The target is the bacterial metal-sulfur cluster biosynthesis protein YuaD.

Target sequence: MDRERSGTVIAVCLSTRGGVPKYPQEQVTVGPYGVEGDYHYGAFRTSRRTGQTVPNLRQVSVCAREVYDELEAQLGVRVPPGGFSENVLVEGLGDLSDLEPGDLLRFAGGVEFEVTDQNVPCNNLMVYHPLVPRLVYGRRGIVGVVRATGTLRPGEVVTVVRGSEEVQVEAYGGSFYPERPLRVQWRDRWWDVRGILSQGKQPGRRLYVVLLEDDLHVMLCYYEGQDRWSLRSLRRTRS

Starting minibinder sequence: EEISAREIREAEEVVEDVRRELRREGEEARELFREIAREAERALRRGDPVRFIEKLIDLYLLLRLLAADRGFDFSALDE

Backbone model:
């Protein structure tokens, strides 16, 4: 699995208001909690749906120009830079639909984002065409948190660094899915699974938070239908 | 940057929500949080609010991972 790929920043955008659009700038300053001057800047936010105070996991947003180009081809509508209220419009990274929580976006000038989620289309996008929210589901871009501050400008190289690695897992289980991971081949070594701390399901995936030898905690992901596994290191629990 | 009184109250609300959800997890899962919580505590003692909030976000993301099956909403995307 190719863990790195690079593209180009096409535009950097902000707005003091929620909703669409954000507006292109010659440059933006990325502070500790997002793009300075942007509506979504902050360590915390209040959910409009629930009223609950939560950490701001959408400090920054990134969209792919490829998706805008596809909408122009399919619907005859032109979405301008900032049109999905993204802080950064990129090109050359595909439609970003493959990005997962924990993946990194590294910008040549030193800024870094960590992906926290795929962005869910909302009714605000219907201003461009009624079908847009449906057509961009799963590829409306990503949201994330800032991991390194600095200045961003159009033309910078941006590199995706995947937070997981493909691994081999020996597992006990039935015909359709593994019930229990037993050992992981990772970094040229086999690691025994000492315990399963949590497990869960997402569409097309099974997730296992496990303790390996040497007090390491990782998340194993089994991709149903592909019969493959990935490993994501959880923050170190020993030095 | 200095952490404001508002941000302290907001962090306390998030911490209480995390603690509430952690009571639904086993002792093994709670051990995972221990190292991150110590890092957050050290950042607060050093007067480093950015690092403190980074570690609080790390706790919240880890809890989101552990609680995914229960439908707890950590990433509501309202505009």
């Amino acid at each position: 699995m190719d863990r790195e790929r690079s593209g180009t920043v096409i535009a950097v955008c902000l707005s003091t208001r929620g909703g669409v659009p954000k507006y292109p700038q010659e440059q933006v300053t990325v502070g500790p909690y997002g793009v300075e001057g942007d509506y979504h800047y902050g360590a915390f936010r209040t959910s409009r749906r629930t009223g609950q105070t939560v950490p701001n996991l959408r400090q920054v947003s990134v969209c792919a120009r490829e998706v805008y180009d596809e909408l122009e081809a399919q619907l005859g509508v032109r979405v301008p830079p900032g049109g999905f209220s993204e802080n950064v419009l990129v090109e050359g990274l595909g439609d970003l639909s493959d990005l997962e929580p924990g993946d990194l976006l590294r910008f040549a000038g030193g800024v870094e984002f960590e992906v926290t989620d795929q962005n869910v289309p909302c009714n605000n996008l219907m201003v461009y065409h009624p079908l847009v929210p449906r057509l961009v589901y799963g590829r409306r871009g990503i949201v994330g948190v800032v991991r390194a501050t600095g200045t961003l400008r159009p033309g910078e190289v941006v590199t995706v660094v995947r937070g997981s690695e493909e691994v081999q897992v020996e597992a006990y289980g039935g015909s359709f899915y593994p019930e229990r991971p037993l050992r992981v081949q990772w970094r040229d070594r086999w690691w025994d699974v000492r315990g399963i701390l949590s497990q869960g399901k997402q569409p097309g995936r099974r997730l296992y938070v496990v303790l390996l030898e040497d007090d390491l905690h990782v998340m194993l992901c089994y991709y149903e239908g592909q019969d493959r596994w990935s490993l994501r290191s959880l923050r170190r629990t020993r030095s | 940057e200095e952490i404001s009184a508002r941000e302290i109250r907001e962090a306390e609300e998030v911490v209480e929500d995390v603690r509430r959800e952690l009571r639904r997890e086993g002792e093994e899962a709670r051990e995972l949080f221990r190292e991150i919580a110590r890092e957050a505590e050290r950042a607060l003692r050093r007067g480093d609010p950015v690092r403190f909030i980074e570690k609080l976000i790390d706790l919240y993301l880890l809890l989101r991972l552990l609680a995914a099956d229960r439908g707890f909403d950590f990433s509501a995307l309202d505009e």

All structures and binding outcomes here are predictions from a modeled interface, not measurements.

The first variant, E28Y/R64K/L65P, is predicted to be damaging relative to the starting design, which serves as the baseline. Originally, the binder's Glu28 rests against target Leu197, Arg64 bonds to target Thr116 and Asp117, and Leu65 covers target Val209, Met219 and Leu234. The variant cannot be placed reliably, so its contacts are unknown. Proline may disrupt the binder's third helix, but no single replacement can be blamed.

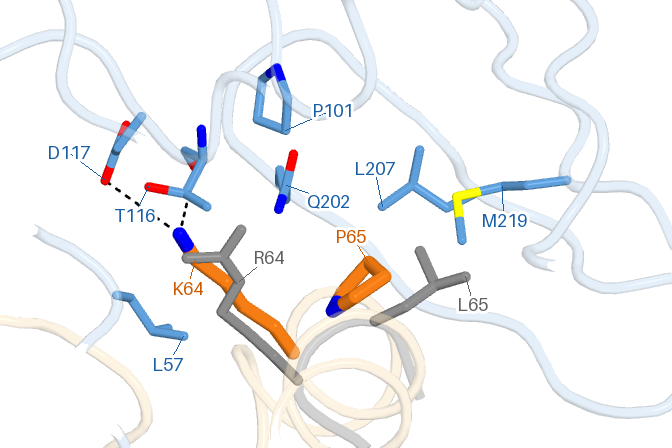
L65P and R64K near target Thr116, Asp117 and Met219, with old side chains gray, new ones orange and target residues blue. The close-ups each come from a single predicted structure, whose polar contacts are dashed; the description keeps to bonds found in a majority of the models.

R64I alone is expected to hurt. The binder's arginine forms a salt bridge with target Asp117 and a hydrogen bond to the backbone of target Thr116. Isoleucine can make neither and only grazes target Leu57. Neighboring binder leucines gain some packing, apparently too little to replace these polar links.

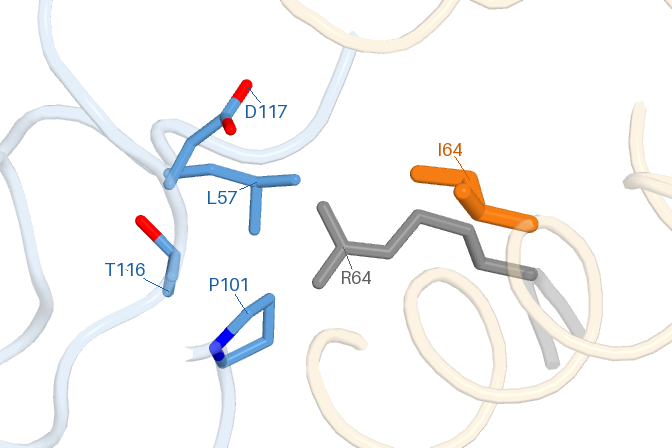
R64I with target Leu57, Thr116 and Asp117.

In the first helix, A11L is predicted to be damaging. Alanine and leucine both lie against target Phe44, so the extra bulk finds no new partner. Space may be tight here, though the contacts do not establish that.

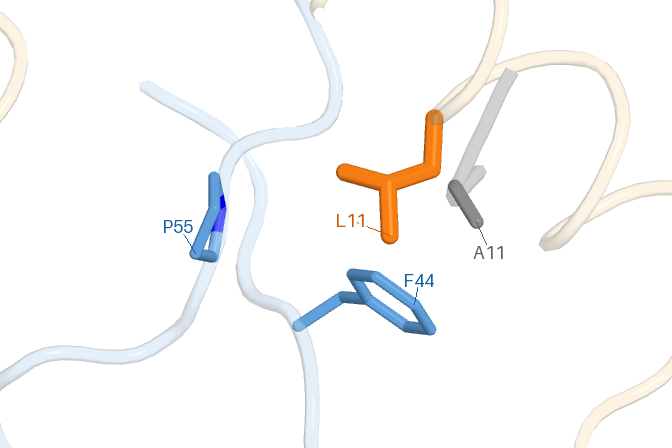
A11L beside target Phe44 and Pro55.

In the third helix, Y60W is expected to help, and it enters the baseline. Tryptophan covers the same target residues as tyrosine: Val54, Pro55 and Leu57. Its broader ring plausibly fits this nonpolar patch more fully. Elsewhere, binder Asp58 gains a salt bridge with target Arg236.

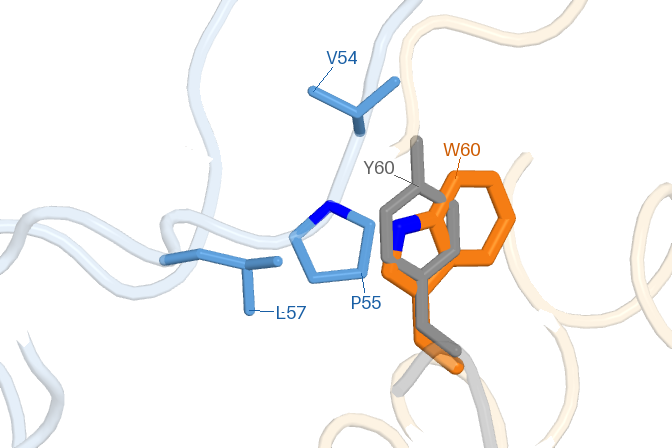
Y60W with target Val54, Pro55 and Leu57.

The variant E35D/P49E/V50I is expected to hurt. Binder Asp35 gains a salt bridge with target Arg235, while position 49 still brushes target Tyr33 and position 50 stays on target Pro32. However, the binder's C-terminal loop loses contacts with target Arg45, Arg49 and Leu57, which may outweigh the new charge pair.

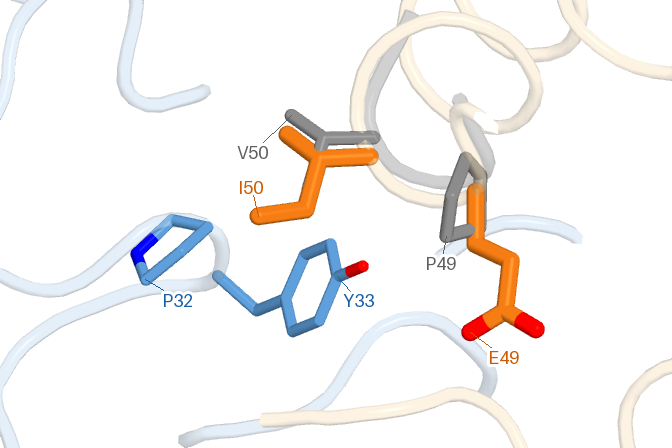
V50I and P49E near target Pro32 and Tyr33.

E10L/A76W/E79H is predicted to be severely damaging. In the baseline, binder Glu10 lies on target Phe44 and Thr53, Ala76 meets target Leu57, and the backbone of Glu79 bonds to target Arg48. The variant removes two negative charges and adds a bulky ring to the loop, but without a trustworthy model of the complex, the cause remains open.

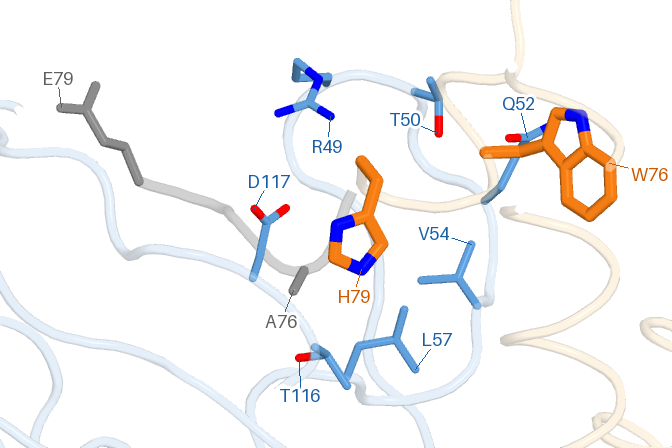
E79H and A76W, laid onto the baseline's pose, near target Arg49, Val54 and Leu57.

V50I/S75E/L77A is predicted to be advantageous, and all three replacements carry forward. Where the backbone of binder Ser75 bonds to target Arg45, Glu75 instead forms a salt bridge with it and a hydrogen bond to the backbone of target Arg48. An acid plausibly suits this arginine-rich stretch. Binder Ile50 stays on target Pro32, and Ala77 touches target Asn119 and Val120 more lightly than leucine does. The whole binder also shifts, so the credit belongs to the combination.

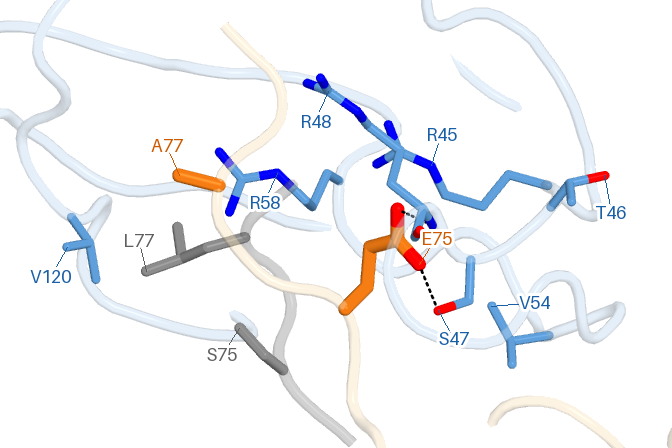
L77A and S75E with target Arg45, Arg48, Arg58 and Val120.

Against this baseline, D17R/P49E is expected to hurt. Binder position 17 exchanges a faint contact with target Thr53 for a hydrogen bond to target Gln52, and Glu49 just reaches target Tyr33. Despite some gains elsewhere, binder Ala11 leaves target Phe44 and Glu13 leaves target Thr53, suggesting that the first helix sits less well.

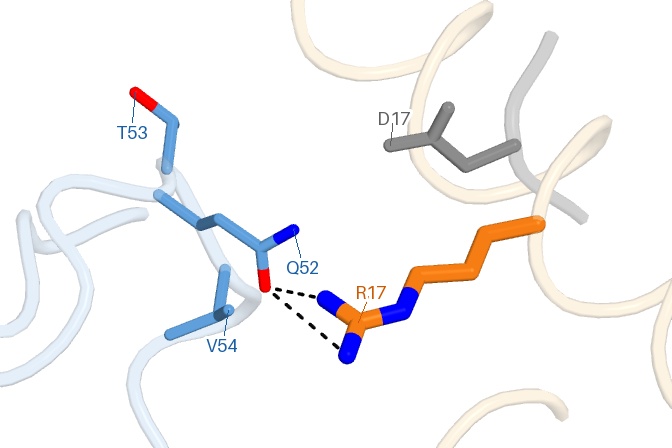
D17R beside target Gln52, Thr53 and Val54.

The single replacement E7D is expected to hurt greatly. Either acid only skims target Phe44, so the direct contact does not explain the size of the effect. Farther along the helix, binder Ala11 loses its packing on target Phe44, as do Glu13 and Val14 on target Thr53. Shortening a side chain by one carbon may thus unsettle its neighbors.

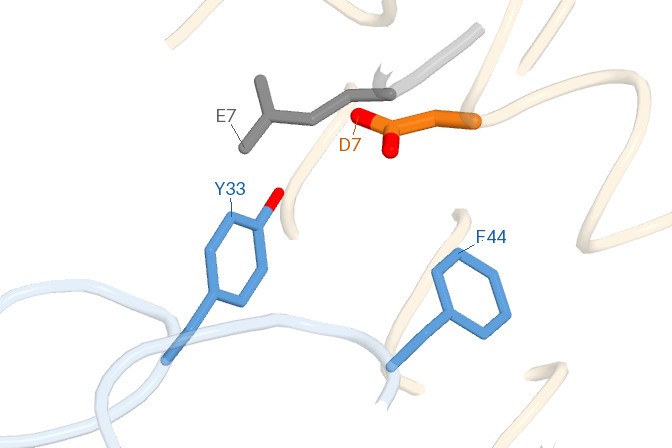
E7D with target Tyr33 and Phe44.

Pairing replacements near the two ends of the binder, E10L/E79D is predicted to be strongly damaging. Leu10 keeps glutamate's target partners, Phe44 and Thr53, but binder Ala11 and Glu13 lose their hold on them. Asp79 retains salt bridges with target Arg58 and Arg140, yet lacks the longer glutamate's hydrogen bond to target Asn119 and its packing on target Cys122 and Arg140. Either end could be responsible.

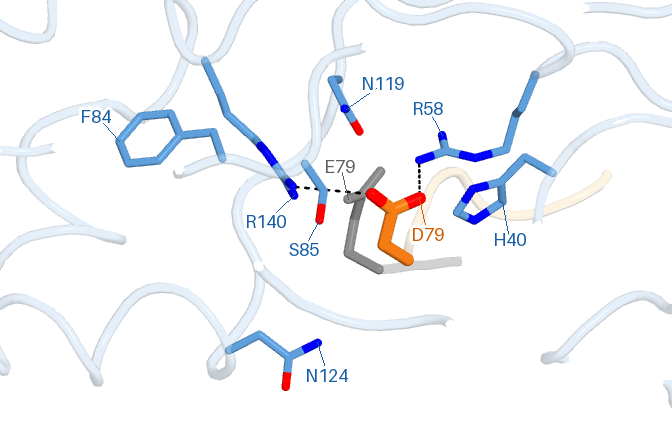
E79D among target Arg58, Asn119 and Arg140.

In the second helix, I36L is expected to hurt. Isoleucine has no stable target partner, and leucine scarcely reaches target Thr237. Binder Glu35 loses its hydrogen bond to that threonine, while binder Phe74 takes over from Arg64 on target Leu57. The cost may therefore be indirect.

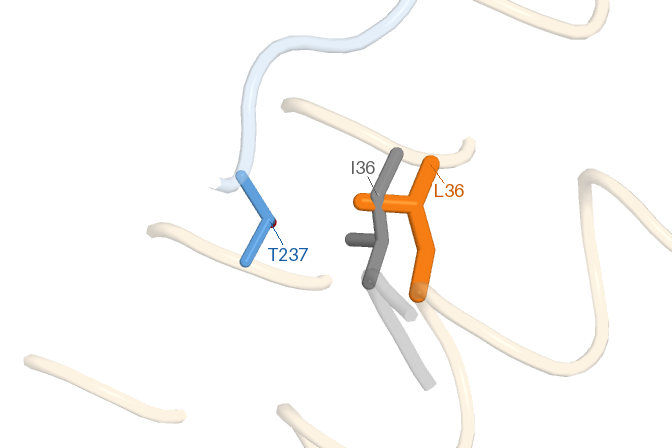
I36L near target Thr237.

One turn away, L32Y is predicted to be damaging. Both side chains lie against target Leu197 and His217, and the binder even adds hydrogen bonds elsewhere, to target Ser198 and Gln202. The contacts leave this result unexplained.

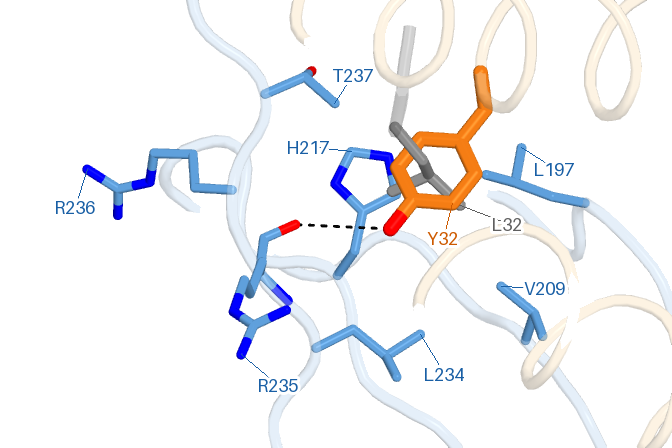
L32Y with target Leu197, Val209 and His217.

E10L/I53N/E79D is expected to hurt. Binder Ile53 nestles against target Tyr33, Ala43 and Phe44, whereas asparagine bonds to target Gln59 and the backbone of target Pro32 and Val146. The binder shifts, and its residue 79 abandons the target arginines for target Gly19. Leu10 keeps its partners, but binder Ala11 and Glu13 again lose theirs. The predicted penalty is smaller than for E10L/E79D alone, so I53N seems to compensate partly in that setting.

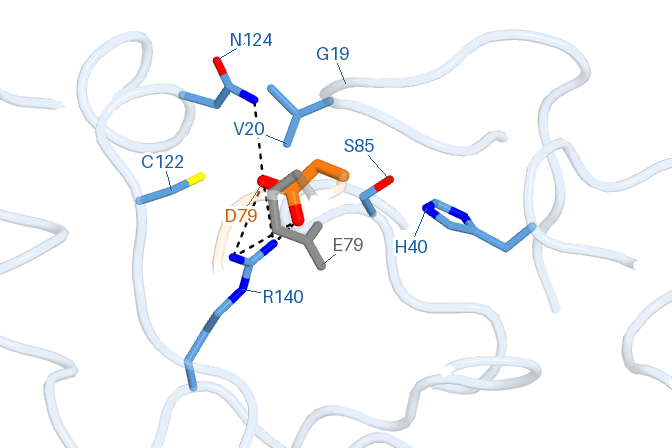
E79D with target Gly19, Cys122 and Arg140.

L66F/D73G is expected to help, and both replacements join the baseline. Binder Phe66 preserves leucine's backbone hydrogen bond to target Ser198 and its packing on target Ser198 and Val209, and it also reaches target Leu197. In the loop, Gly73 gives up aspartate's contacts with target Ser47 and Thr50, while the backbone of binder Phe74 gains a hydrogen bond to target Arg49. Wider nonpolar coverage and a more pliable loop could both contribute.

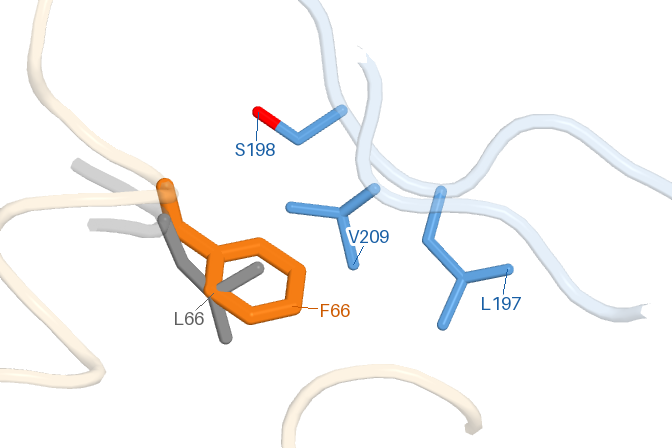
L66F against target Leu197, Ser198 and Val209.

On this baseline, E7D/G73P is predicted to be damaging. Binder Asp7 now settles against target Phe44, Pro73 meets target Thr50 where glycine has no steady partner, and Asp78 pairs with target Arg48. Yet binder Ala11, Glu13 and Val14 lose the same packing as with E7D alone. The repetition points to the first helix, although proline's share is unknown.

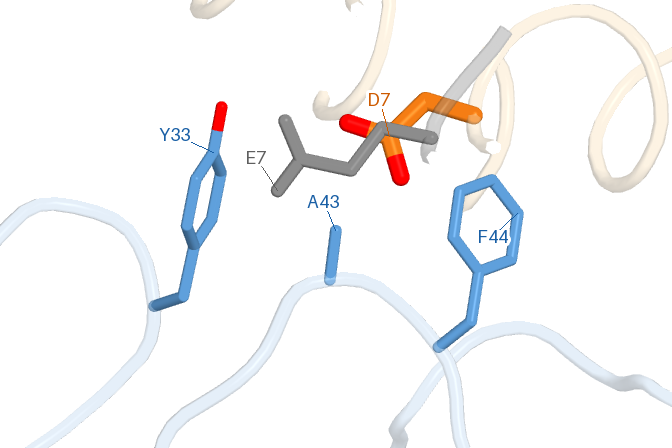
E7D near target Tyr33, Ala43 and Phe44.

R51A is predicted to be tolerated, with about the same result as the baseline, and is not carried forward. Binder Arg51 sits close to the like charge of target Arg238, whereas alanine makes no lasting contact. Removing the charge brings no clear benefit, so any repulsion is probably weak.

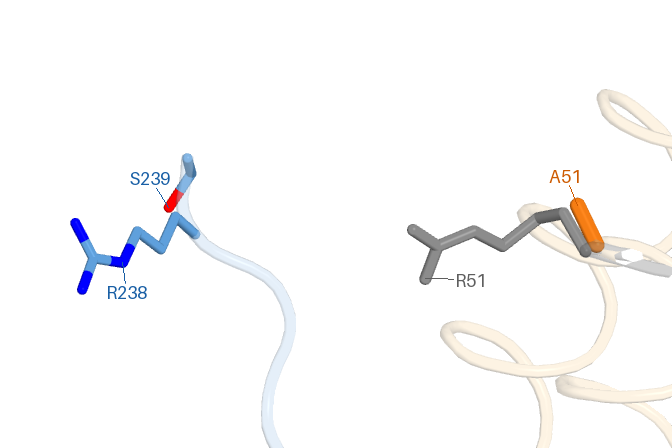
R51A beside target Arg238 and Ser239.

The best design overall carries V50I/Y60W/L66F/D73G/S75E/L77A and is predicted to bind far better than the starting design.

Final sequence: EEISAREIREAEEVVEDVRRELRREGEEARELFREIAREAERALRRGDPIRFIEKLIDLWLLLRLFAADRGFGFEAADE

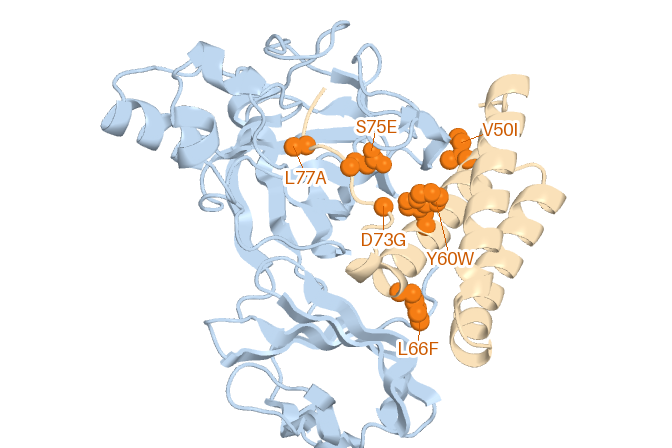
The whole final complex, with the target pale blue, the binder pale orange and side chains that differ from the start as orange spheres.

The predictions favor a binder whose third helix presents broad nonpolar side chains. Tryptophan at position 60, over target Val54, Pro55 and Leu57, is the only gain traced to a single replacement. Phenylalanine at 66, on target Leu197 and Val209, and isoleucine at 50, on target Pro32, belong to favorable combinations. On the same helix, Ile53 and Leu56 rest on target Phe44, Asp58 pairs with target Arg147, and Arg64 is preferred over isoleucine beside target Thr116 and Asp117.

They also favor keeping binder Glu10, Ala11, Glu13 and Val14 seated around target Phe44 and Thr53, with glutamate at 7 and a small side chain at 11. In the binder's loop, the preferred combination has glutamate at 75 facing target Arg45, with glycine at 73 and alanine at 77.

The replacements to avoid on their individual predictions are E7D, A11L, L32Y, I36L and R64I. L65P, E10L, P49E and replacements of binder Glu79 are also suspect, though they appear only in combinations. Against this target, neither a conservative replacement nor an added contact guarantees better predicted binding.